# Reshaping a minibinder's interface with a DUF2498 protein

The starting design was a helical minibinder of 92 residues, and its target was a DUF2498 family protein from Succinimonas.

Target sequence: MTDTPDCEQSLHEEDFSENTECTGIFGSARPQKAPVSREEIIRMANEMIKKDWEYMDGMEVNDALQRDEAIVLRGEFFLDAQGLPTPKTNAVFNMFHRVSVELSRKYRIAQAPASPSDK

Starting binder sequence: PSEFERKKIELLRLFFRLMLYLANREIKKLIKYLKKHADRIRELIKSVKIKDKRLREKMEYILDNPDNIKDEPDAPSEIFKIISKMIEEVMQ

The two are predicted to dock like this:
């Protein structure tokens, strides 16, 4: 007695690939995060660090850039005369990390779309 | 400067470079740097007598498995915290 269930499924992978000539501006990539300019990220980051408990006078975010899913914040690290980290250096690293994590969850620095445009 | 102090300084320079790569999310450079300096970092951690055994064990894992950083989304943040605490302990 054969007790083999015969379950066959025919899948037609034939798909009509229509040439979709869009004269529109619909790109293929849509970020799930709000796109913002580099300058706006810098402004927001500077407002956030001033409220951080490790903030000390002179700390400043002076640049920002997108790396994969993260917004990288840059600024002075307050090294000593020999180029070694100080306690202020460590505070900057920790503070920038916290602000970077928060901003990276909500925003992405705007970048050029990969889709063709009709400019 | 004493031998102990020279080793602390050398370790702080290595850790600062790691923190820069982490802060800039330069993960390929971080991995290459860890591989290049792994043995020296191990020796220096032992020599400066970092007290927190758990921190030392976590750092050993990082040094033994640097390529895992690319595959573990939380690894940069975890490594960041480990190195930040080690820097604090060295500076104390």
């Amino acid at each position: 007695m054969t007790d083999t269930p015969d379950c066959e499924q025919s899948l037609h992978e034939e798909d009509f690939s229509e040439n979709t000539e869009c004269t529109g501006i619909f790109g293929s990539a849509r970020p799930q995060k709000a796109p913002v300019s580099r300058e706006e990220i810098i402004r927001m980051a500077n407002e956030m660090i001033k409220k951080d408990w490790e903030y000390m006078d002179g700390m400043e975010v002076n640049d920002a850039l997108q790396r994969d899913e993260a917004i990288v914040l840059r600024g002075e690290f307050f090294l000593d005369a020999q180029g070694l980290p100080t306690p202020k250096t460590n505070a900057v690293f920790n503070m920038f990390h916290r602000v970077s994590v928060e901003l990276s969850r909500k925003y992405r620095i705007a970048q050029a779309p990969a889709s063709p445009s009709d400019k | 400067p004493s031998e102990f102090e020279r080793k602390k300084i050398e370790l702080l320079r290595l850790f600062f470079r790691l923190m820069l790569y982490l802060a800039n999310r330069e993960i390929k450079k971080l991995i290459k740097y860890l591989k290049k300096h792994a043995d020296r970092i191990r020796e220096l951690i032992k020599s400066v007598k970092i007290k927190d055994k758990r921190l030392r064990e976590k750092m050993e894992y990082i040094l033994d498995n640097p390529d895992n950083i690319k595959d573990e989304p939380d690894a940069p943040s975890e490594i960041f915290k480990i190195i930040s605490k080690m820097i604090e302990e060295v500076m104390q």

All structures and outcomes here were computed, and none was confirmed by experiment.

The binder's helix 1 lay across a largely hydrophobic surface, with Phe16, Met19, Leu20 and Ala23 gathered around target Phe93. In the following loop, binder Arg25 rested on the target's strands. Helix 5 placed binder Phe80, Ser84, Ile87 and Met91 along a stretch of the target running from His97 to Pro85.

## The two helices and the loop

The first mutant, S77H with F80Y, lost heavily to the starting design on predicted affinity. Binder Ser77 had grazed target His97, while Phe80 had nestled against target Phe93, Asn94 and His97. The mutant could not be placed on the target with confidence. Two larger side chains may have crowded this spot, but neither could be blamed individually.

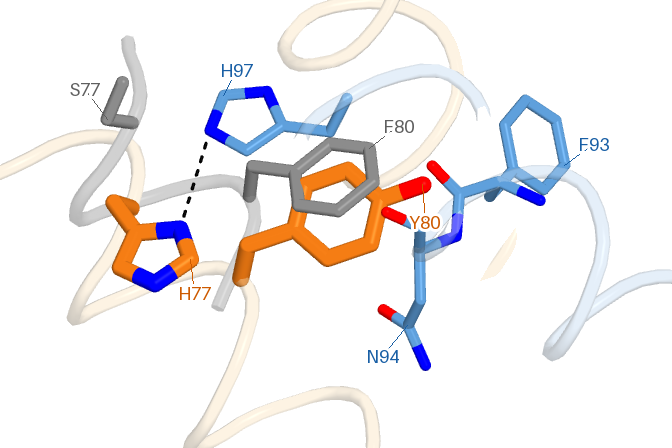
S77H and F80Y beside target Phe93, Asn94 and His97, with old side chains in gray, new ones in orange and target residues in blue. Each close-up shows one of several predicted models, with close polar atoms joined by dashes; the text counts only contacts that most of the models share.

After L12I and M19W, the binder was predicted to bind far more loosely. Binder Ile12 sat more fully on target Pro85 than leucine had, and Trp19 reached target Asn90 as well as Phe93. However, binder Phe16 left target Thr89, Leu20 left target Phe77, and Ser84 lost its backbone hydrogen bond to target Asn90. The bulky indole may have gained contact at its neighbors' expense.

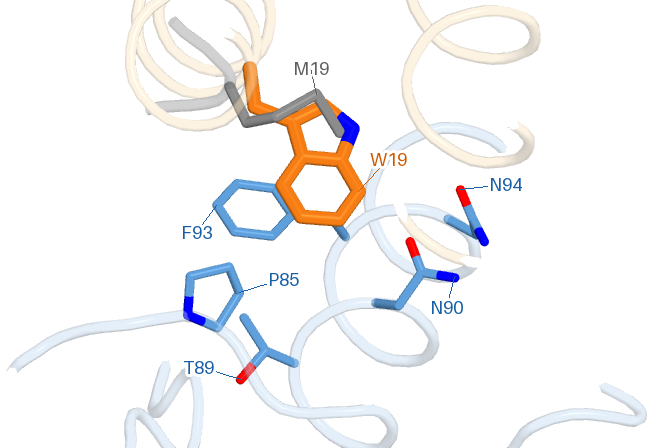
M19W with target Thr89, Asn90, Phe93 and Asn94.

R13M with I87S strongly disfavored complex formation in the prediction. Binder Met13 still lay on target Leu84 but could not replace arginine's hydrogen bond to the backbone of target Gln82. The small Ser87 only brushed target Asn90, where isoleucine had packed, and binder Ser84 lost a hydrogen bond to that same residue. Either substitution could have been costly.

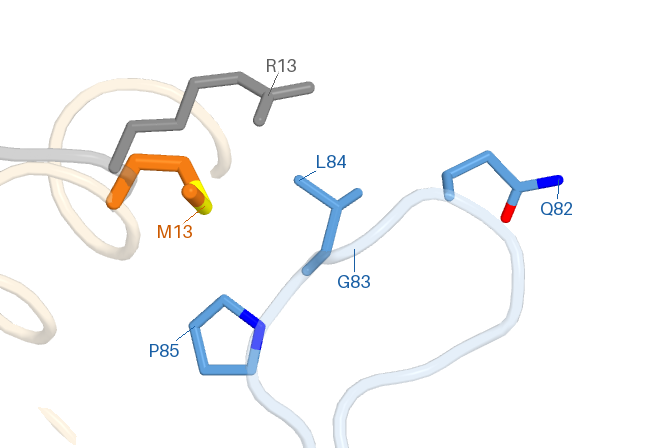
R13M with target Gln82, Gly83, Leu84 and Pro85.

The A23N and R25Y mutant was a stronger predicted binder than the starting design and became the best design so far. Binder Asn23 kept alanine's contact with target Phe93 and added a hydrogen bond to the backbone of target Leu73. Tyr25 retained arginine's contacts with target Arg67 and Ala70 but not Val72, and binder Leu20 slipped off target Phe77. The new hydrogen bond was a plausible source of the gain, although the two substitutions were not separated.

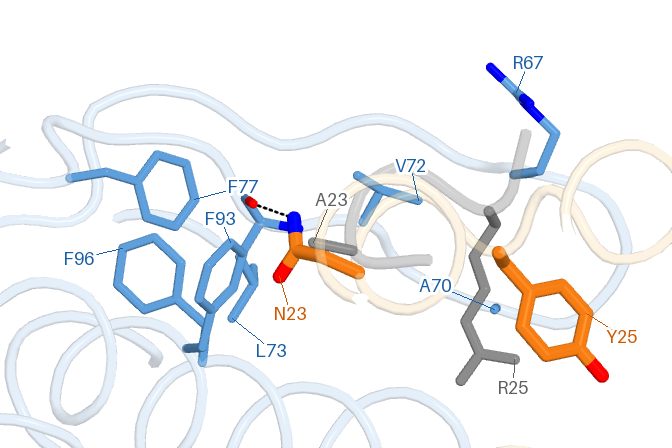
A23N and R25Y with target Arg67, Ala70, Val72, Leu73 and Phe93.

## The ends of the contact helices

For M91L, the predicted outcome was a gain of affinity, and Leu91 was carried forward with Asn23 and Tyr25. Methionine had touched target Pro85, Thr86 and Pro87, whereas leucine touched only the latter two, so contacts alone did not explain the gain. Leucine has fewer rotatable bonds and may have given up less freedom on binding.

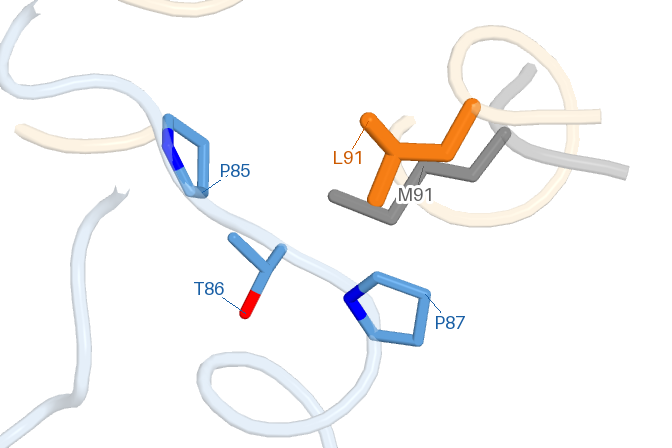
M91L with target Pro85, Thr86 and Pro87.

Against the best design so far, M19I with N24K fell far behind on predicted affinity. Binder Met19 had rested on target Phe93, and Asn24 had made a backbone hydrogen bond to target Arg67. No reliable bound arrangement emerged for the mutant. Isoleucine's branching close to the helix backbone, or lysine's positive charge near that arginine, might have interfered.

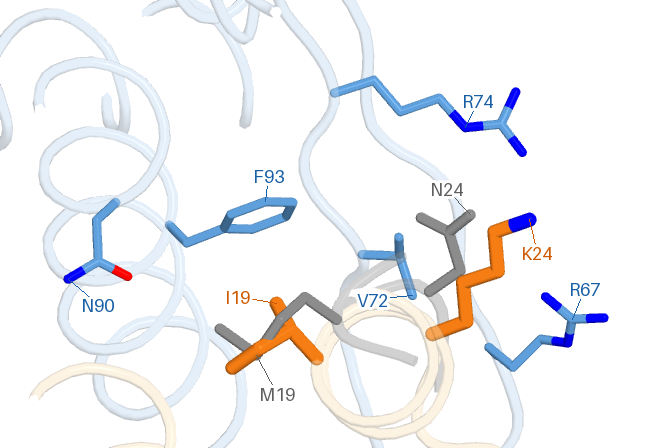
M19I and N24K with target Arg67, Val72, Arg74 and Phe93.

After N23D alone, the binder was expected to bind much more loosely. Aspartate stayed against target Phe93 but lost the hydrogen bond to the backbone of target Leu73. Although shaped like asparagine, it normally cannot donate a side-chain hydrogen bond, and its charge is costly to bury. The comparison suggested that this site suited a neutral donor.

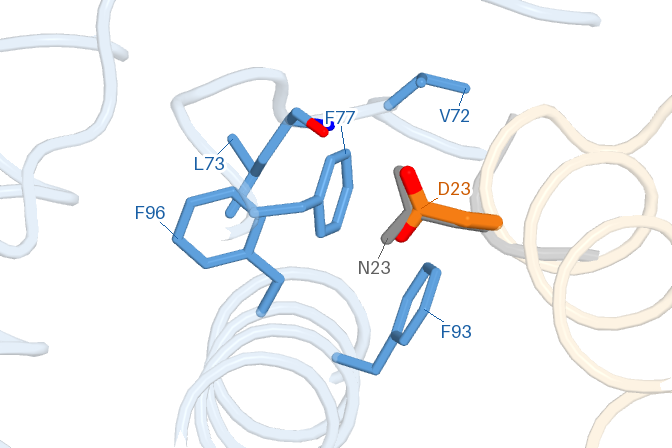
N23D with target Leu73, Phe77, Phe93 and Phe96.

I87V with L91M was predicted to disfavor complex formation strongly. Binder Val87 still met target Asn90, and Met91 regained target Pro85, so the contacts gave no clear reason for the loss. Restoring methionine undid an earlier gain, and the shorter valine may also have filled its space less well.

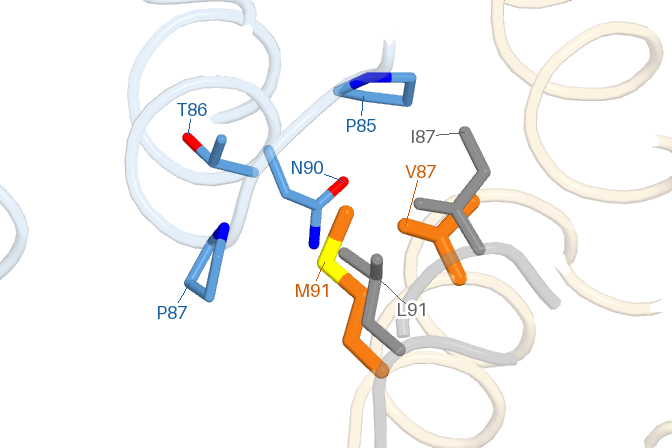
I87V and L91M with target Pro85, Thr86, Pro87 and Asn90.

## Around the target's phenylalanine cluster

The N23M and L91M mutant was a weaker predicted binder than the best design so far. Binder Met23 spread across target Phe77, Phe93 and Phe96 but gave up the hydrogen bond to target Leu73. Met91 again reached target Pro85 and binder Tyr25 picked up target Asp68, while binder Leu20 lost target Phe93. Since the reversal at position 91 was itself unfavorable, the effect of Met23 remained uncertain.

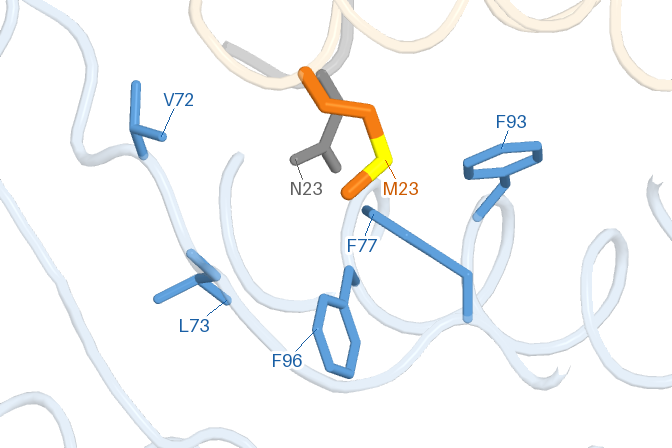
N23M with target Leu73, Phe77, Phe93 and Phe96.

For L20V with N23G, the prediction was a large loss of affinity. Binder Val20 scarcely reached target Phe93, on which leucine had rested. Gly23 lost both of asparagine's interactions and only skimmed target Val72. Shrinking both residues probably left the aromatic surface poorly covered, and glycine may also have destabilized the helix.

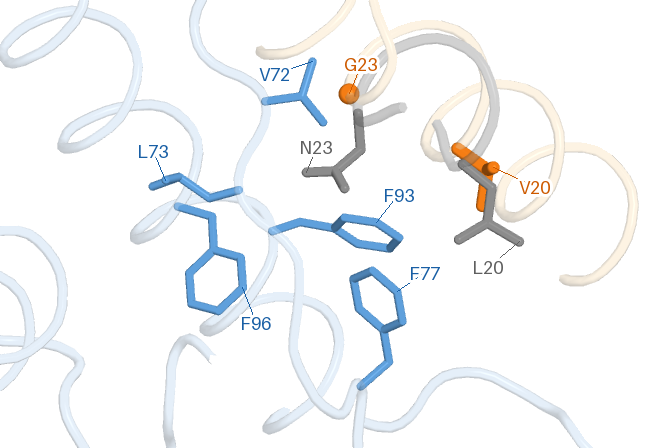
L20V and N23G with target Val72, Leu73, Phe77 and Phe93.

Against the best design so far, N23G with S84H lost by a wide margin on predicted affinity. Its position on the target was too uncertain to assign contacts. Besides removing the Asn23 amide, it replaced binder Ser84, which had hydrogen-bonded to target Asn90 and Asn94. A histidine ring may not have fitted where that small hydroxyl sat.

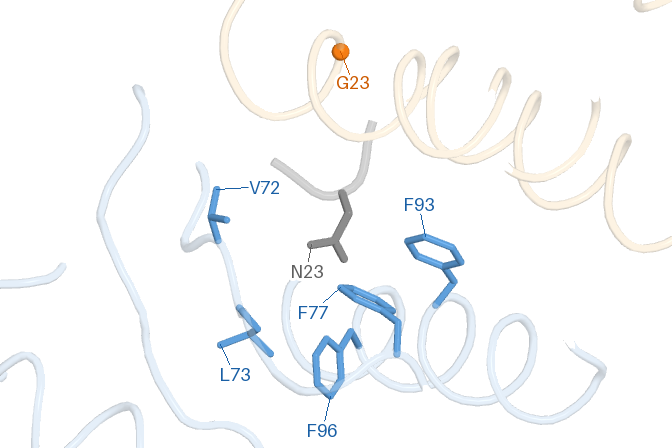
N23G, with the mutant laid onto the earlier design's pose, beside target Leu73, Phe77, Phe93 and Phe96.

## The edges of the interface

After L91Q, modelled binding was far looser. Leucine had packed against target Thr86 and Pro87. Glutamine kept the Thr86 contact and formed hydrogen bonds to target Asn90 and the backbone of target Pro85, but binder Ser84 lost its own bonds to Asn90. The new amide apparently competed with an existing network while sacrificing nonpolar packing.

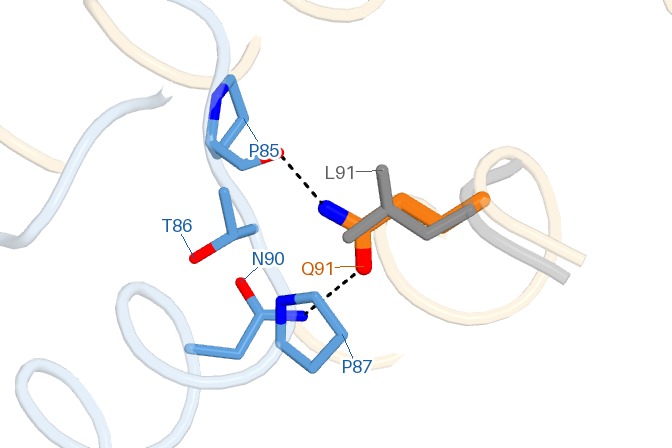
L91Q with target Pro85, Thr86, Pro87 and Asn90.

L12D was computed to disfavor complex formation. Aspartate touched target Pro85 as leucine had, but a carboxylate is a poor partner for a nonpolar ring. Elsewhere, binder Glu26 lost a salt bridge with target Arg67, Ser84 lost its backbone hydrogen bond to target Asn90, and Leu91 left target Thr86. These scattered losses suggested a shift in how the whole binder sat.

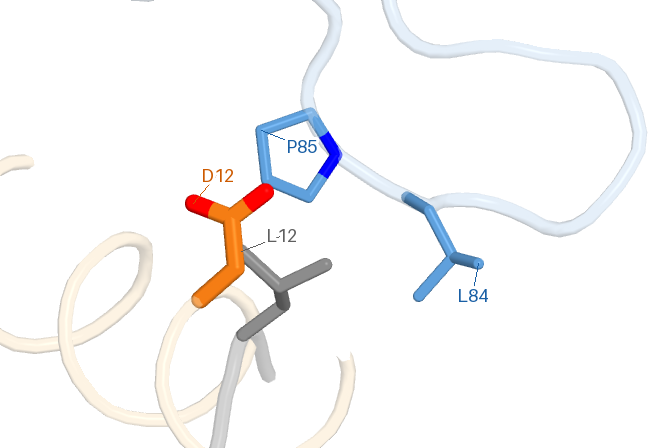
L12D with target Leu84 and Pro85.

The N23M and E26A mutant was a much weaker predicted binder than the best design so far. Binder Met23 again traded a hydrogen bond for wider contact with the target's phenylalanines, and Leu20 again lost target Phe93. Ala26 had no lasting contact to replace the salt bridge with target Arg67. The extra packing seemingly could not repay these losses.

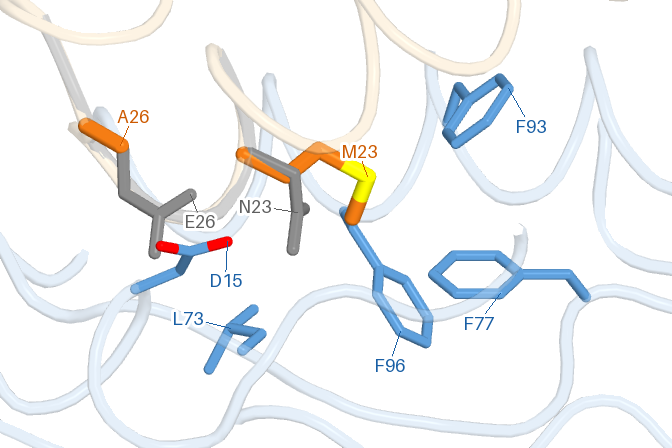
N23M and E26A, with the old binder laid onto the new pose, beside target Leu73, Phe77, Phe93 and Phe96.

## Along the target's helix

For F80H with I87M, the predicted outcome was a gain of affinity, and both substitutions were kept. Binder His80 preserved phenylalanine's contacts with target Phe93, Asn94 and His97 while adding a hydrogen bond to the Phe93 backbone. Met87 stayed on target Asn90 and extended to target Pro85. Each added an interaction without surrendering one, so either or both may have helped.

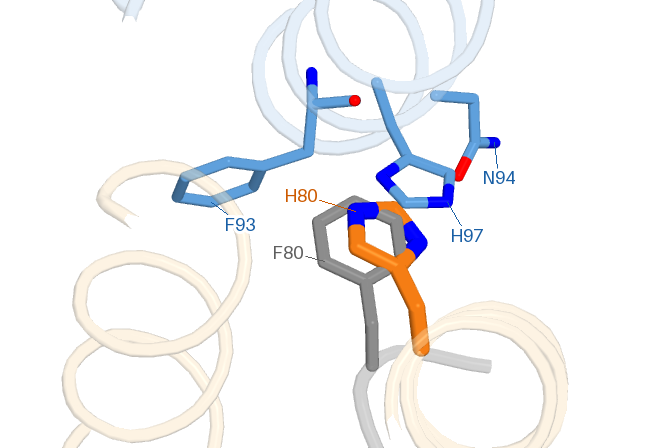
F80H with target Phe93, Asn94 and His97.

Against this new best design so far, M19F with E26K lost on predicted affinity. Binder Phe19 touched target Asn90 in addition to Phe93, and Lys26 lay against target Arg67, as glutamate had. Binder Asn24 gained a hydrogen bond to target Arg74, and Ser77 gained packing against target His97. Repulsion between lysine and arginine, or crowding by the new ring, may have outweighed these additions.

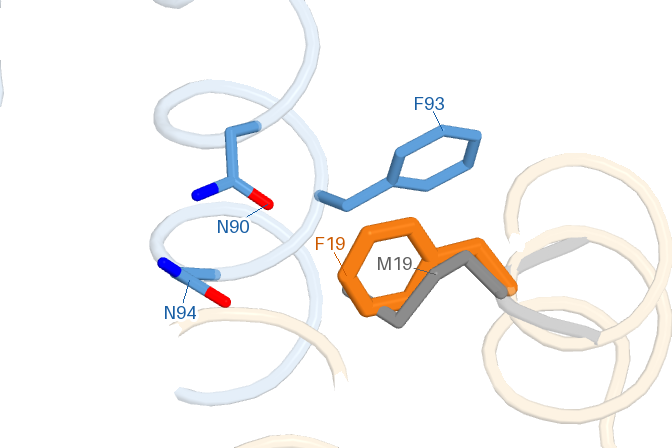
M19F, with the old binder laid onto the new pose, beside target Asn90, Phe93 and Asn94.

## The whole interface

The best design overall carried A23N, R25Y, F80H, I87M and M91L. It had a confidently modelled interface and was predicted to bind far better than the starting design.

Final binder sequence: PSEFERKKIELLRLFFRLMLYLNNYEIKKLIKYLKKHADRIRELIKSVKIKDKRLREKMEYILDNPDNIKDEPDAPSEIHKIISKMMEEVLQ

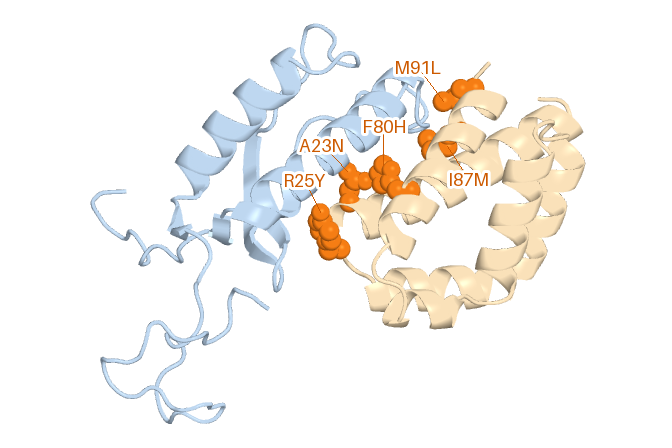
The final complex, with the target in pale blue, the binder in pale orange and the side chains that differ from the start as orange spheres.

The predictions favored hydrophobic cover for target Phe93 and its surroundings, supplied by binder Phe16, Met19 and Leu20. They also preferred leucine to aspartate at binder position 12, beside target Pro85, and leucine to methionine or glutamine at position 91, beside target Thr86 and Pro87. Methionine at binder position 87, introduced together with His80, spanned target Pro85 and Asn90.

Around this packing, the favored design placed compact side chains able to donate hydrogen bonds. Binder Asn23 and His80 both bonded to the backbone of target Phe93 in the final model, although Asn23 had earlier used target Leu73. Binder Ser84 linked target Asn90 and Asn94, Ser77 bonded to target His97, and Tyr25 to target Ser100, while Glu26 stayed beside target Arg67.

The predictions argued most directly against aspartate at binder positions 12 and 23 and glutamine at 91. Paired substitutions gave less certain warnings against aromatic bulk at 19, glycine or methionine at 23, smaller residues at 20 or 87, and replacing Arg13, Glu26 or Ser84. Added contacts often failed to help when they displaced existing ones.